The target is an L7A family ribosomal protein from Lactobacillus, or possibly one domain of it. The site lies across helical faces and the loops beside them, mixing exposed backbone and hydrophobic side chains with several lysines.

Target sequence: MQNRQKALNLIGLSQKAGKLVSGFEIVSISVKAKKVKLIILAQDAQTDTTAKITKIGKQNNVSVITEFNSSEISQAIGKKRKVLGITDTGFGKALLQKIKEGV

Starting antibody Fv: VH: QVQLVESGPEMRKPGESLKISCKTSGYTYTVLYIAWVRQLPGKGLQWMGIILFANGDSRYHPSVQGHVTMSTDSSLTTAYLQWSSLKASDTGIYYCARPKPSIIDVLPLDSWGQGTLVTVSS VL: DIQLTQSPDSLAVSLGERATINCKSSQSLLNSNNDLNALAWYQHKSGQPPKLLFFWGSTRFSGVSDRFSGSGSGTDFTLTIDNLQAEDVALYYCQHNLYDSQNFGQGTKLEIK

Computed backbone of the complex, before any changes:
Amino acid sequence: MQNRQKALNLIGLSQKAGKLVSGFEIVSISVKAKKVKLIILAQDAQTDTTAKITKIGKQNNVSVITEFNSSEISQAIGKKRKVLGITDTGFGKALLQKIKEGV
Amino acid sequence: QVQLVESGPEMRKPGESLKISCKTSGYTYTVLYIAWVRQLPGKGLQWMGIILFANGDSRYHPSVQGHVTMSTDSSLTTAYLQWSSLKASDTGIYYCARPKPSIIDVLPLDSWGQGTLVTVSS
Amino acid sequence: DIQLTQSPDSLAVSLGERATINCKSSQSLLNSNNDLNALAWYQHKSGQPPKLLFFWGSTRFSGVSDRFSGSGSGTDFTLTIDNLQAEDVALYYCQHNLYDSQNFGQGTKLEIK
């Protein structure tokens, strides 16, 4: 519980710090440009989006996390989005650490 | 919690077809992947492949490529494993399993079906 | 293709003692993108489906007893069972989940001495 909320807060902070891109097209372009360090894919993303983002992450060696649903993500960043990209190594590592600790 | 319910035991002769199922239940959000793992008599666990539930994209272990087919039916929340022509060497226990919904590229199998016994003999 | 070799193939350990199972990978399982080891451990008791014990090498899955521990990184991994109980009799498997193939080790049979 606490780590889950801390992880969501980190996603929100990365947005406020200008270290997060969102939306399928922007994230896809940014991953291919090697700007994205970690992809966040909502658990309830549509079939086509899930398939495409999973492939893009694999092809570009960018990890994809699926810990959160779109409602939690939307609350964290203030926008309705199902695909996010963290563009900062520090925020990416911090988020992975929270997930590793158990959410 | 997530539950995977597999279809019951099957007995077949070599050359016959078979389709077994793995239904997700007690689950309220999208299952991303289903993996199939088998245990042949006297052998250890063998990863057979994985299928993306959303669109049926699949990846097979080379040892079963072309011999089995994985598929899904999203409306029934069910994954399938099928053979068009069984061999006696297919006798074994077949598990479906769900990778933990976490970091996709390092996906441990945290939920398992009970296994389907498939017996193929003359 | 990544090969996992477990050792020993079988072992017998007295109740209350320590069992040690090793898993060696032909290639490093450390994922450079997230610094996690792509290795899991499973317990497979007769008549039951396999049960996840550890993932990411050393991270305990929910509900797994503190008597079990996972350690190692890269190519060498260890599962340790302290204070062995009769209920721990099972086959134990490591599995990598890096790249396209997600092979299991050959398994280690654990018995009471």

Numbering is sequential along each chain. All structures and outcomes here were computed, and none was checked by experiment.

In the starting model, heavy-chain CDR-H3 ran along target S63 to E67, hydrogen bonding backbone to backbone with V64 and T66. CDR-H1 and CDR-H2 reached target Q43, T47 and A51, while the light chain met target K58 and the helix bearing L96, I99 and K100. Each mutant was made from, and compared with, the best design up to that point, called the template.

## Mutant 1

Light-chain N97S changed a CDR-L3 residue that had no lasting contact with the target. The edit was predicted to be binding-neutral. The serine made no contact either. A salt bridge from light-chain D100 to target K58 disappeared, which suggests that this pairing contributed little.

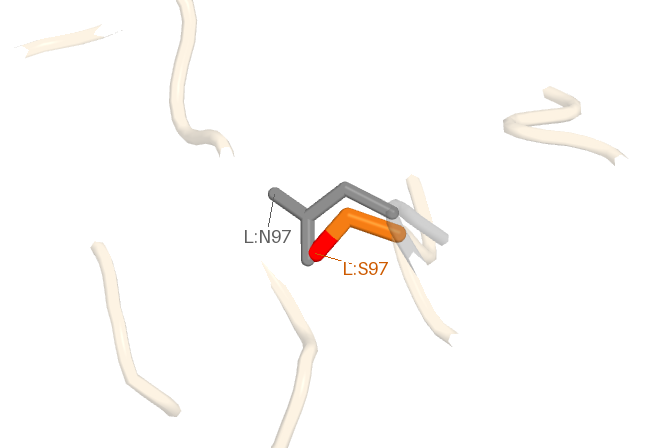
Light-chain N97S, with the old side chain gray and the new one orange; target residues, blue in these close-ups, are too distant to appear. Only one of the repeated predictions is pictured each time, with dashes for its possible hydrogen bonds; a bond that most other predictions lack is treated as absent in the text.

## Mutant 2

Heavy-chain T30Y+D105Q replaced a threonine that grazed target Q43 and D44 and an aspartate hydrogen bonded to target S63. The variant showed essentially unchanged predicted binding. The tyrosine lay against target T47, and the glutamine reached the backbone of target V62 and V64. Heavy-chain S102 gave up a hydrogen bond to target T66, so gains and losses may have cancelled.

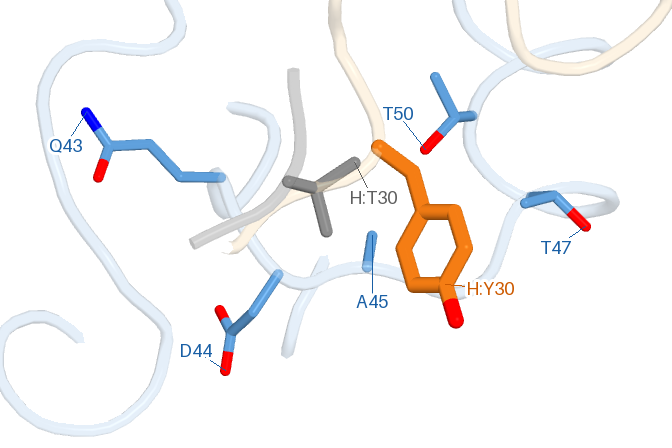
Heavy-chain T30Y with target Q43, D44, A45, T47 and T50.

## Mutant 3

Next came heavy-chain I104R + light-chain N34Y. The isoleucine sat among target T54, V64 and T66 and bonded to the V64 backbone, while the asparagine touched target S63 and L96. Once the pair was introduced, the modelled interaction weakened sharply. The antibody could not be placed reliably, leaving no contacts to interpret. A long, charged arginine near target K58 is a plausible problem, but so is the bulky tyrosine.

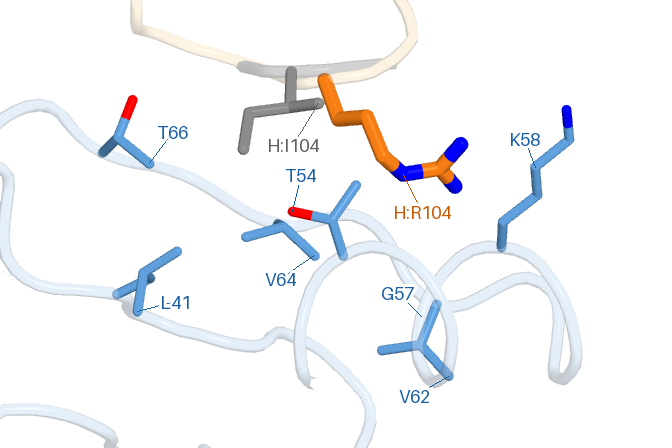
Heavy-chain I104R with target L41, T54, G57, K58, V62, V64 and T66.

## Mutant 4

In heavy-chain Y33M+A54V+R59P, the original tyrosine brushed target T54, the alanine met target T47, and the arginine lay close to the like charge of target K58. These edits were expected to leave the complex about as stable as before. The valine spread across target T47, T50 and A51, while the methionine and proline made no lasting contact. Extra packing and relief of repulsion may have been offset by losses, including the salt bridge from heavy-chain K100 to target E67.

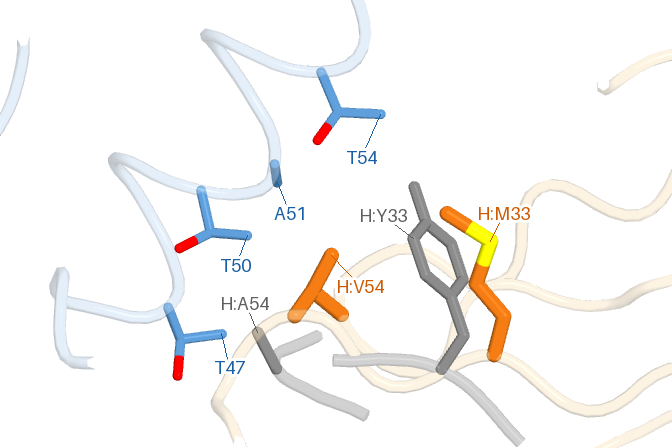
Heavy-chain A54V and Y33M with target T47, T50, A51 and T54.

## Mutant 5

Heavy-chain I103V shortened a CDR-H3 side chain that rested against target I65. This kept predicted affinity about where it was. The valine only skimmed target V64, I65 and L96, so the isoleucine's extra carbon seems to have mattered little.

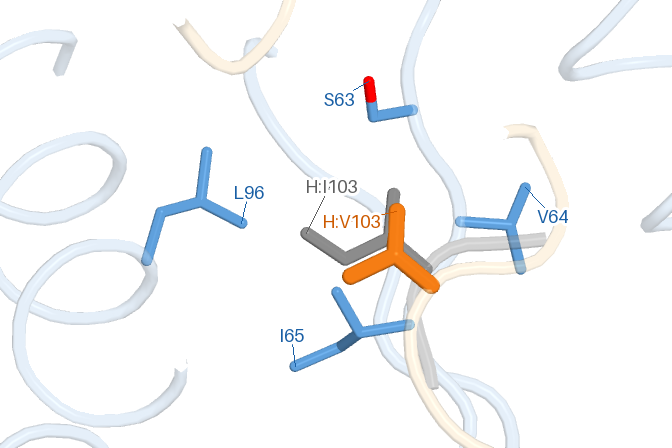
Heavy-chain I103V with target S63, V64, I65 and L96.

## Mutant 6

Heavy-chain Y33Q+I104N + light-chain T59W changed the tyrosine near target T54, the isoleucine against target T54, V64 and T66, and a threonine just reaching target K100. The combination hardly moved predicted binding. The antibody shifted: the glutamine made no lasting contact, the asparagine only grazed target S63 and V64, and the backbone pairing with target T66 was lost. The tryptophan covered target L96, Q97 and K100, perhaps compensating for the looser CDR-H3.

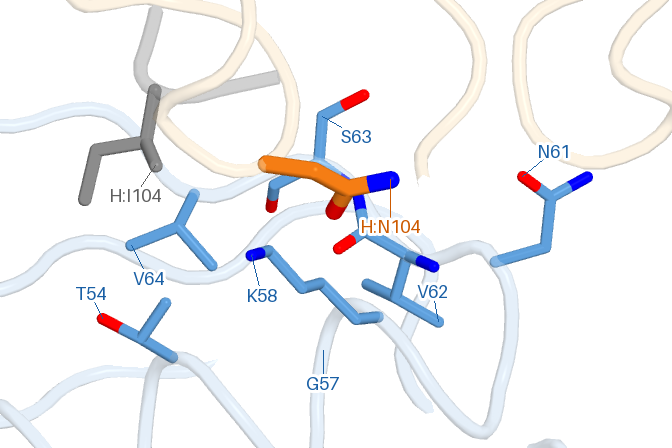
Heavy-chain I104N with target T54, G57, K58, N61, V62, S63 and V64.

## Mutant 7

Heavy-chain N55D + light-chain N34T replaced an asparagine in light contact with target A51 and another that bonded to target S63 and touched L96. The pair was a predicted gain for binding and became the template. The aspartate settled against target A51, and the threonine kept the L96 contact without the hydrogen bond.

Elsewhere, heavy-chain D57 formed a salt bridge with target K58 and heavy-chain Y29 bonded to target Q43, although the bridge to target E67 was lost. Added negative charge may suit this lysine-bearing helix, and threonine's methyl may suit the leucine, but neither edit was tried alone.

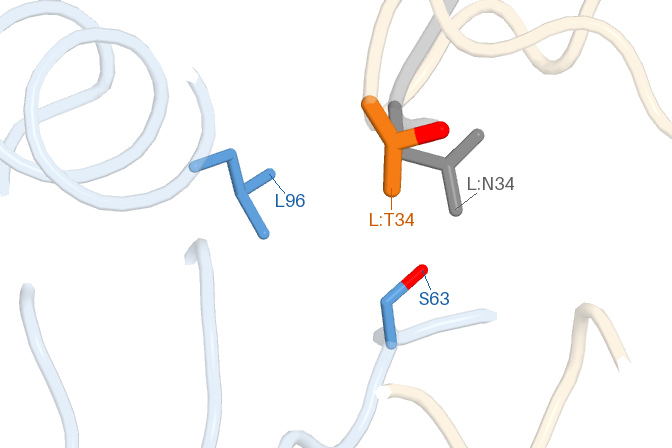
Light-chain N34T with target S63 and L96.

## Mutant 8

Heavy-chain D105P removed the aspartate that touched and hydrogen bonded to target S63. The variant showed better predicted binding and was carried forward. The proline made only glancing contact with S63, and no new contact explained the gain. Proline restricts the backbone, so it may have held CDR-H3 in a shape suited to the target.

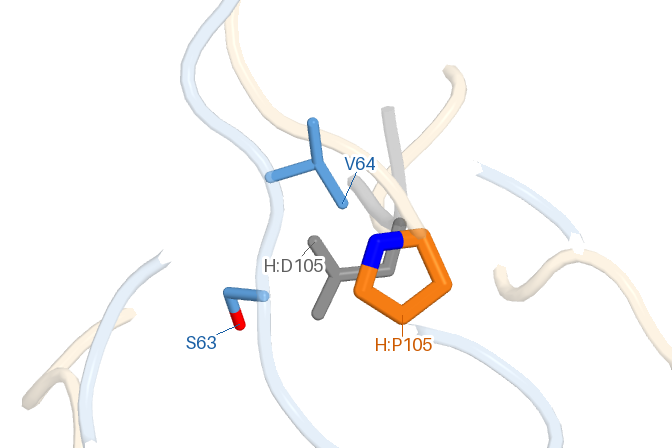
Heavy-chain D105P with target S63 and V64.

## Mutant 9

Heavy-chain S102V changed a serine that paired with the target T66 backbone and hydrogen bonded to target E67. With this edit in place, the modelled interaction was essentially unaltered. The valine kept the backbone pairing but lost the E67 bond, suggesting that the hydroxyl was dispensable. Target K58 also exchanged salt-bridge partners, from heavy-chain D57 to light-chain D100.

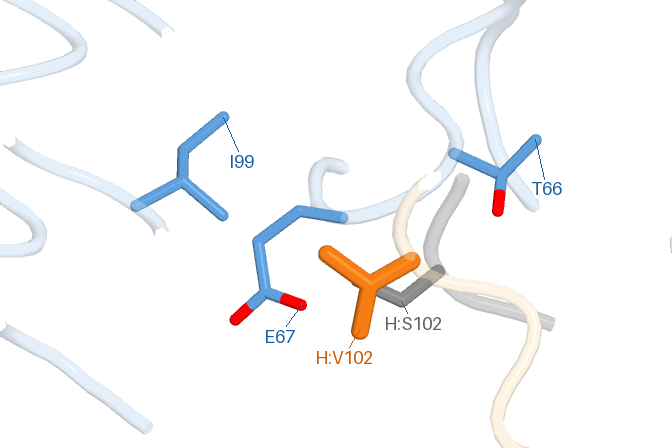
Heavy-chain S102V with target T66, E67 and I99.

## Mutant 10

Heavy-chain D55Y put an aromatic ring in place of the aspartate resting on target A51. It was expected to weaken the complex. The tyrosine touched A51 and bonded to target D48, but heavy-chain T30 lost hydrogen bonds to target Q43 and T50, and heavy-chain V31 left T50. The larger side chain probably displaced the neighbouring CDR-H1, costing more than it added, and the lost charge may have contributed.

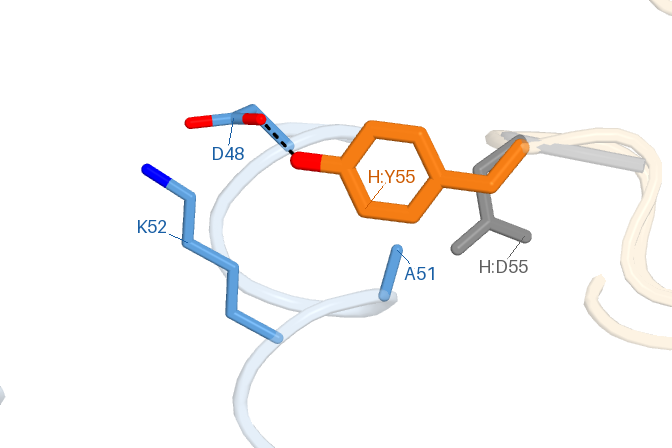
Heavy-chain D55Y with target D48, A51 and K52.

## Mutant 11

Heavy-chain S102T added a methyl to the serine bonded to target T66 and E67. Predicted affinity stayed about level. The threonine kept the backbone pairing and the E67 hydrogen bond, and also leaned on E67. As with valine, a branched side chain appeared to fit without offering an advantage.

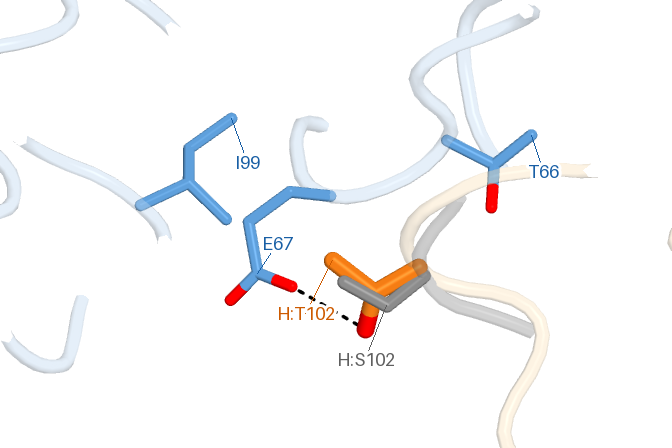
Heavy-chain S102T with target T66, E67 and I99.

## Mutant 12

Heavy-chain P105G + light-chain Y99P replaced the proline beside target S63 and a tyrosine that lay along target K58 and hydrogen bonded to it. Together they impaired predicted binding. The glycine grazed target V64, while the new proline touched K58 without bonding to it. A more flexible CDR-H3 would fit the result of mutant 8, though losing the tyrosine could equally be responsible.

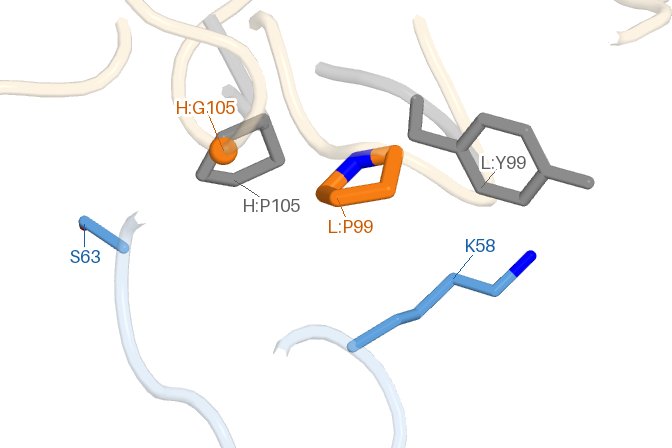
Light-chain Y99P and heavy-chain P105G with target K58 and S63.

## Mutant 13

Heavy-chain Y33A+S102P changed the tyrosine at the edge of target T54 and the serine bonded to target T66 and E67. The result was a large predicted loss for binding. The alanine made no lasting contact, and the proline touched target I65 but lost the T66 pairing, probably because it has no amide hydrogen to donate. Heavy-chain T30 also let go of the target backbone at Q43 and A45. Removing the tyrosine ring may have unsettled CDR-H1, so the proline cannot take all the blame.

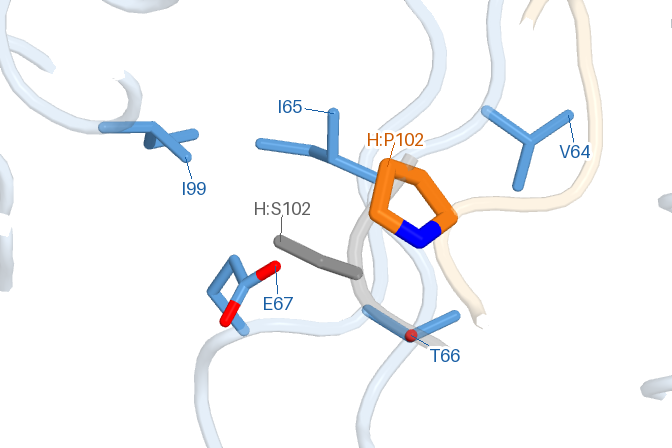
Heavy-chain S102P with target V64, I65, T66, E67 and I99.

## Mutant 14

Heavy-chain D57A+S102Q + light-chain Y99R altered the serine at target T66 and E67, along with the aspartate and tyrosine that held target K58. This variant showed much poorer predicted binding. The glutamine preserved the serine's hydrogen bonds, whereas neither the alanine nor the arginine engaged the target. The likeliest explanation is that K58 lost its partners and gained a positive charge nearby, although the edits were not separated.

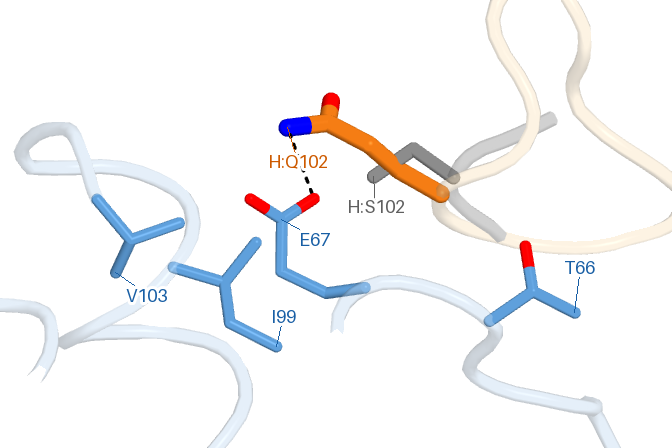
Heavy-chain S102Q with target T66, E67, I99 and V103.

## Mutant 15

Heavy-chain Y33S+I104V shrank the tyrosine near target T54 and the isoleucine that contacted and paired with target V64. Once both were introduced, the modelled interaction became far weaker. No dependable binding geometry emerged, so the cause is uncertain. Methionine and glutamine had been tolerated at heavy-chain 33, while alanine and serine both appeared in large losses, hinting that bulk there supports the loops. The shorter valine may also have contributed.

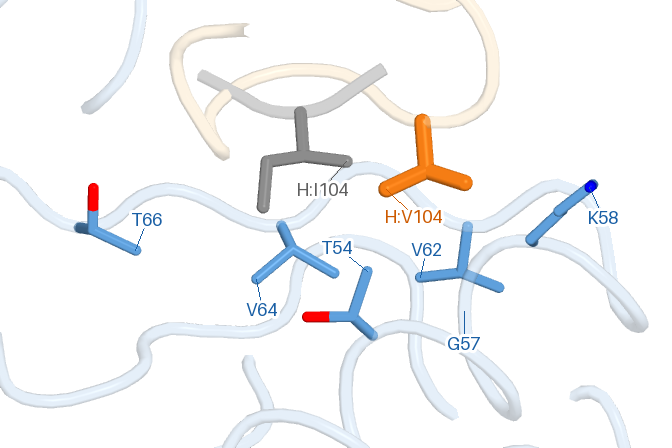
Heavy-chain I104V with target T54, G57, K58, V62, V64 and T66.

## Mutant 16

Heavy-chain P99A+S102L+I103V changed a proline with no lasting target contact, the serine bonded to target T66 and E67, and the isoleucine against target I65 and L96. The set was expected to strengthen the complex, and it became the template. The leucine kept the T66 pairing and lay against E67, the valine retained I65 and L96, and the alanine stayed clear of the target. Light-chain D35 and F55 picked up target K93 and V103, respectively, while light-chain L36 and W56 gave up target K100 and I99.

I103V alone had been neutral on an earlier template. The leucine's packing or an adjustment at the loop's base may therefore matter more, but no edit can be credited individually.

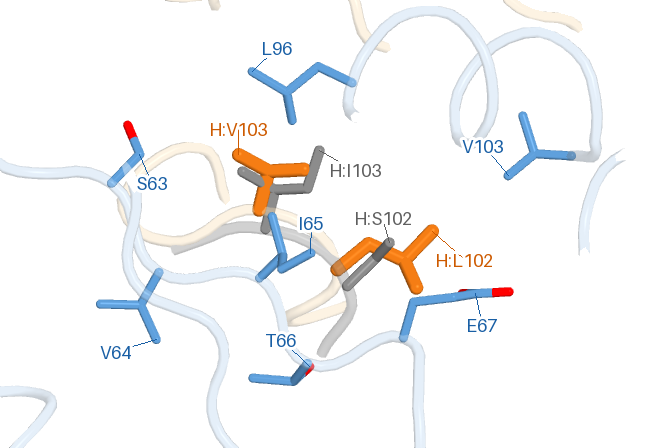
Heavy-chain S102L and I103V with target S63, V64, I65, T66, E67, L96 and V103.

## The resulting design

Mutant 16 was the best overall, carrying heavy-chain N55D+P99A+S102L+I103V+D105P + light-chain N34T. Its interface was modelled with confidence, and its predicted binding was far better than that of the starting antibody.

Final sequence: VH: QVQLVESGPEMRKPGESLKISCKTSGYTYTVLYIAWVRQLPGKGLQWMGIILFADGDSRYHPSVQGHVTMSTDSSLTTAYLQWSSLKASDTGIYYCARAKPLVIPVLPLDSWGQGTLVTVSS VL: DIQLTQSPDSLAVSLGERATINCKSSQSLLNSNTDLNALAWYQHKSGQPPKLLFFWGSTRFSGVSDRFSGSGSGTDFTLTIDNLQAEDVALYYCQHNLYDSQNFGQGTKLEIK

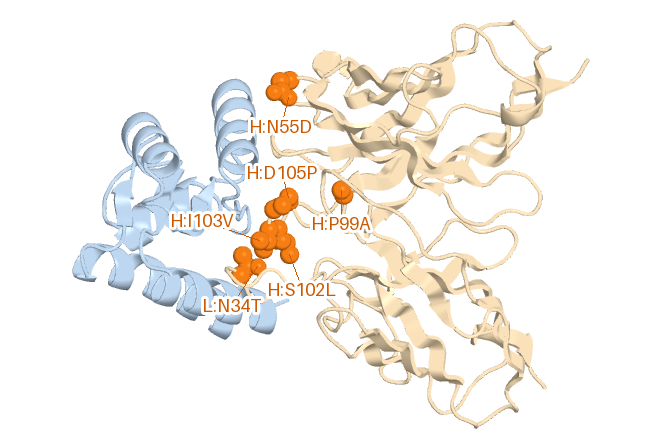
The final complex, with the target pale blue, the binder pale orange and the side chains that differ from the start as orange spheres.

## What the target wants

The predictions favor a CDR-H3 that pairs with the target backbone at V64 and T66. Heavy-chain 102 should keep its amide hydrogen, but its side chain can be polar or aliphatic. Valine or isoleucine at heavy-chain 103 suits target I65 and L96, isoleucine is the safest choice at 104, and proline is preferred over aspartate at 105.

Around this core, the models favor heavy-chain Y29, T30 and V31 against target Q43, A45, T47 and T50, with compact residues at heavy-chain 54 and 55 over target A51. The target's lysines suit acidic or aromatic partners: heavy-chain D57 and light-chain Y99 at K58, light-chain D35 at K93, and light-chain W56 at K100. Light-chain T34 covers target L96, and light-chain F55 and W56 meet target V103.

The clearest thing to avoid is tyrosine at heavy-chain 55. On evidence from combined edits only, the predictions also discourage a very small residue at heavy-chain 33, proline at 102, arginine or valine at 104, glycine at 105, tyrosine at light-chain 34, and stripping target K58 of its partners.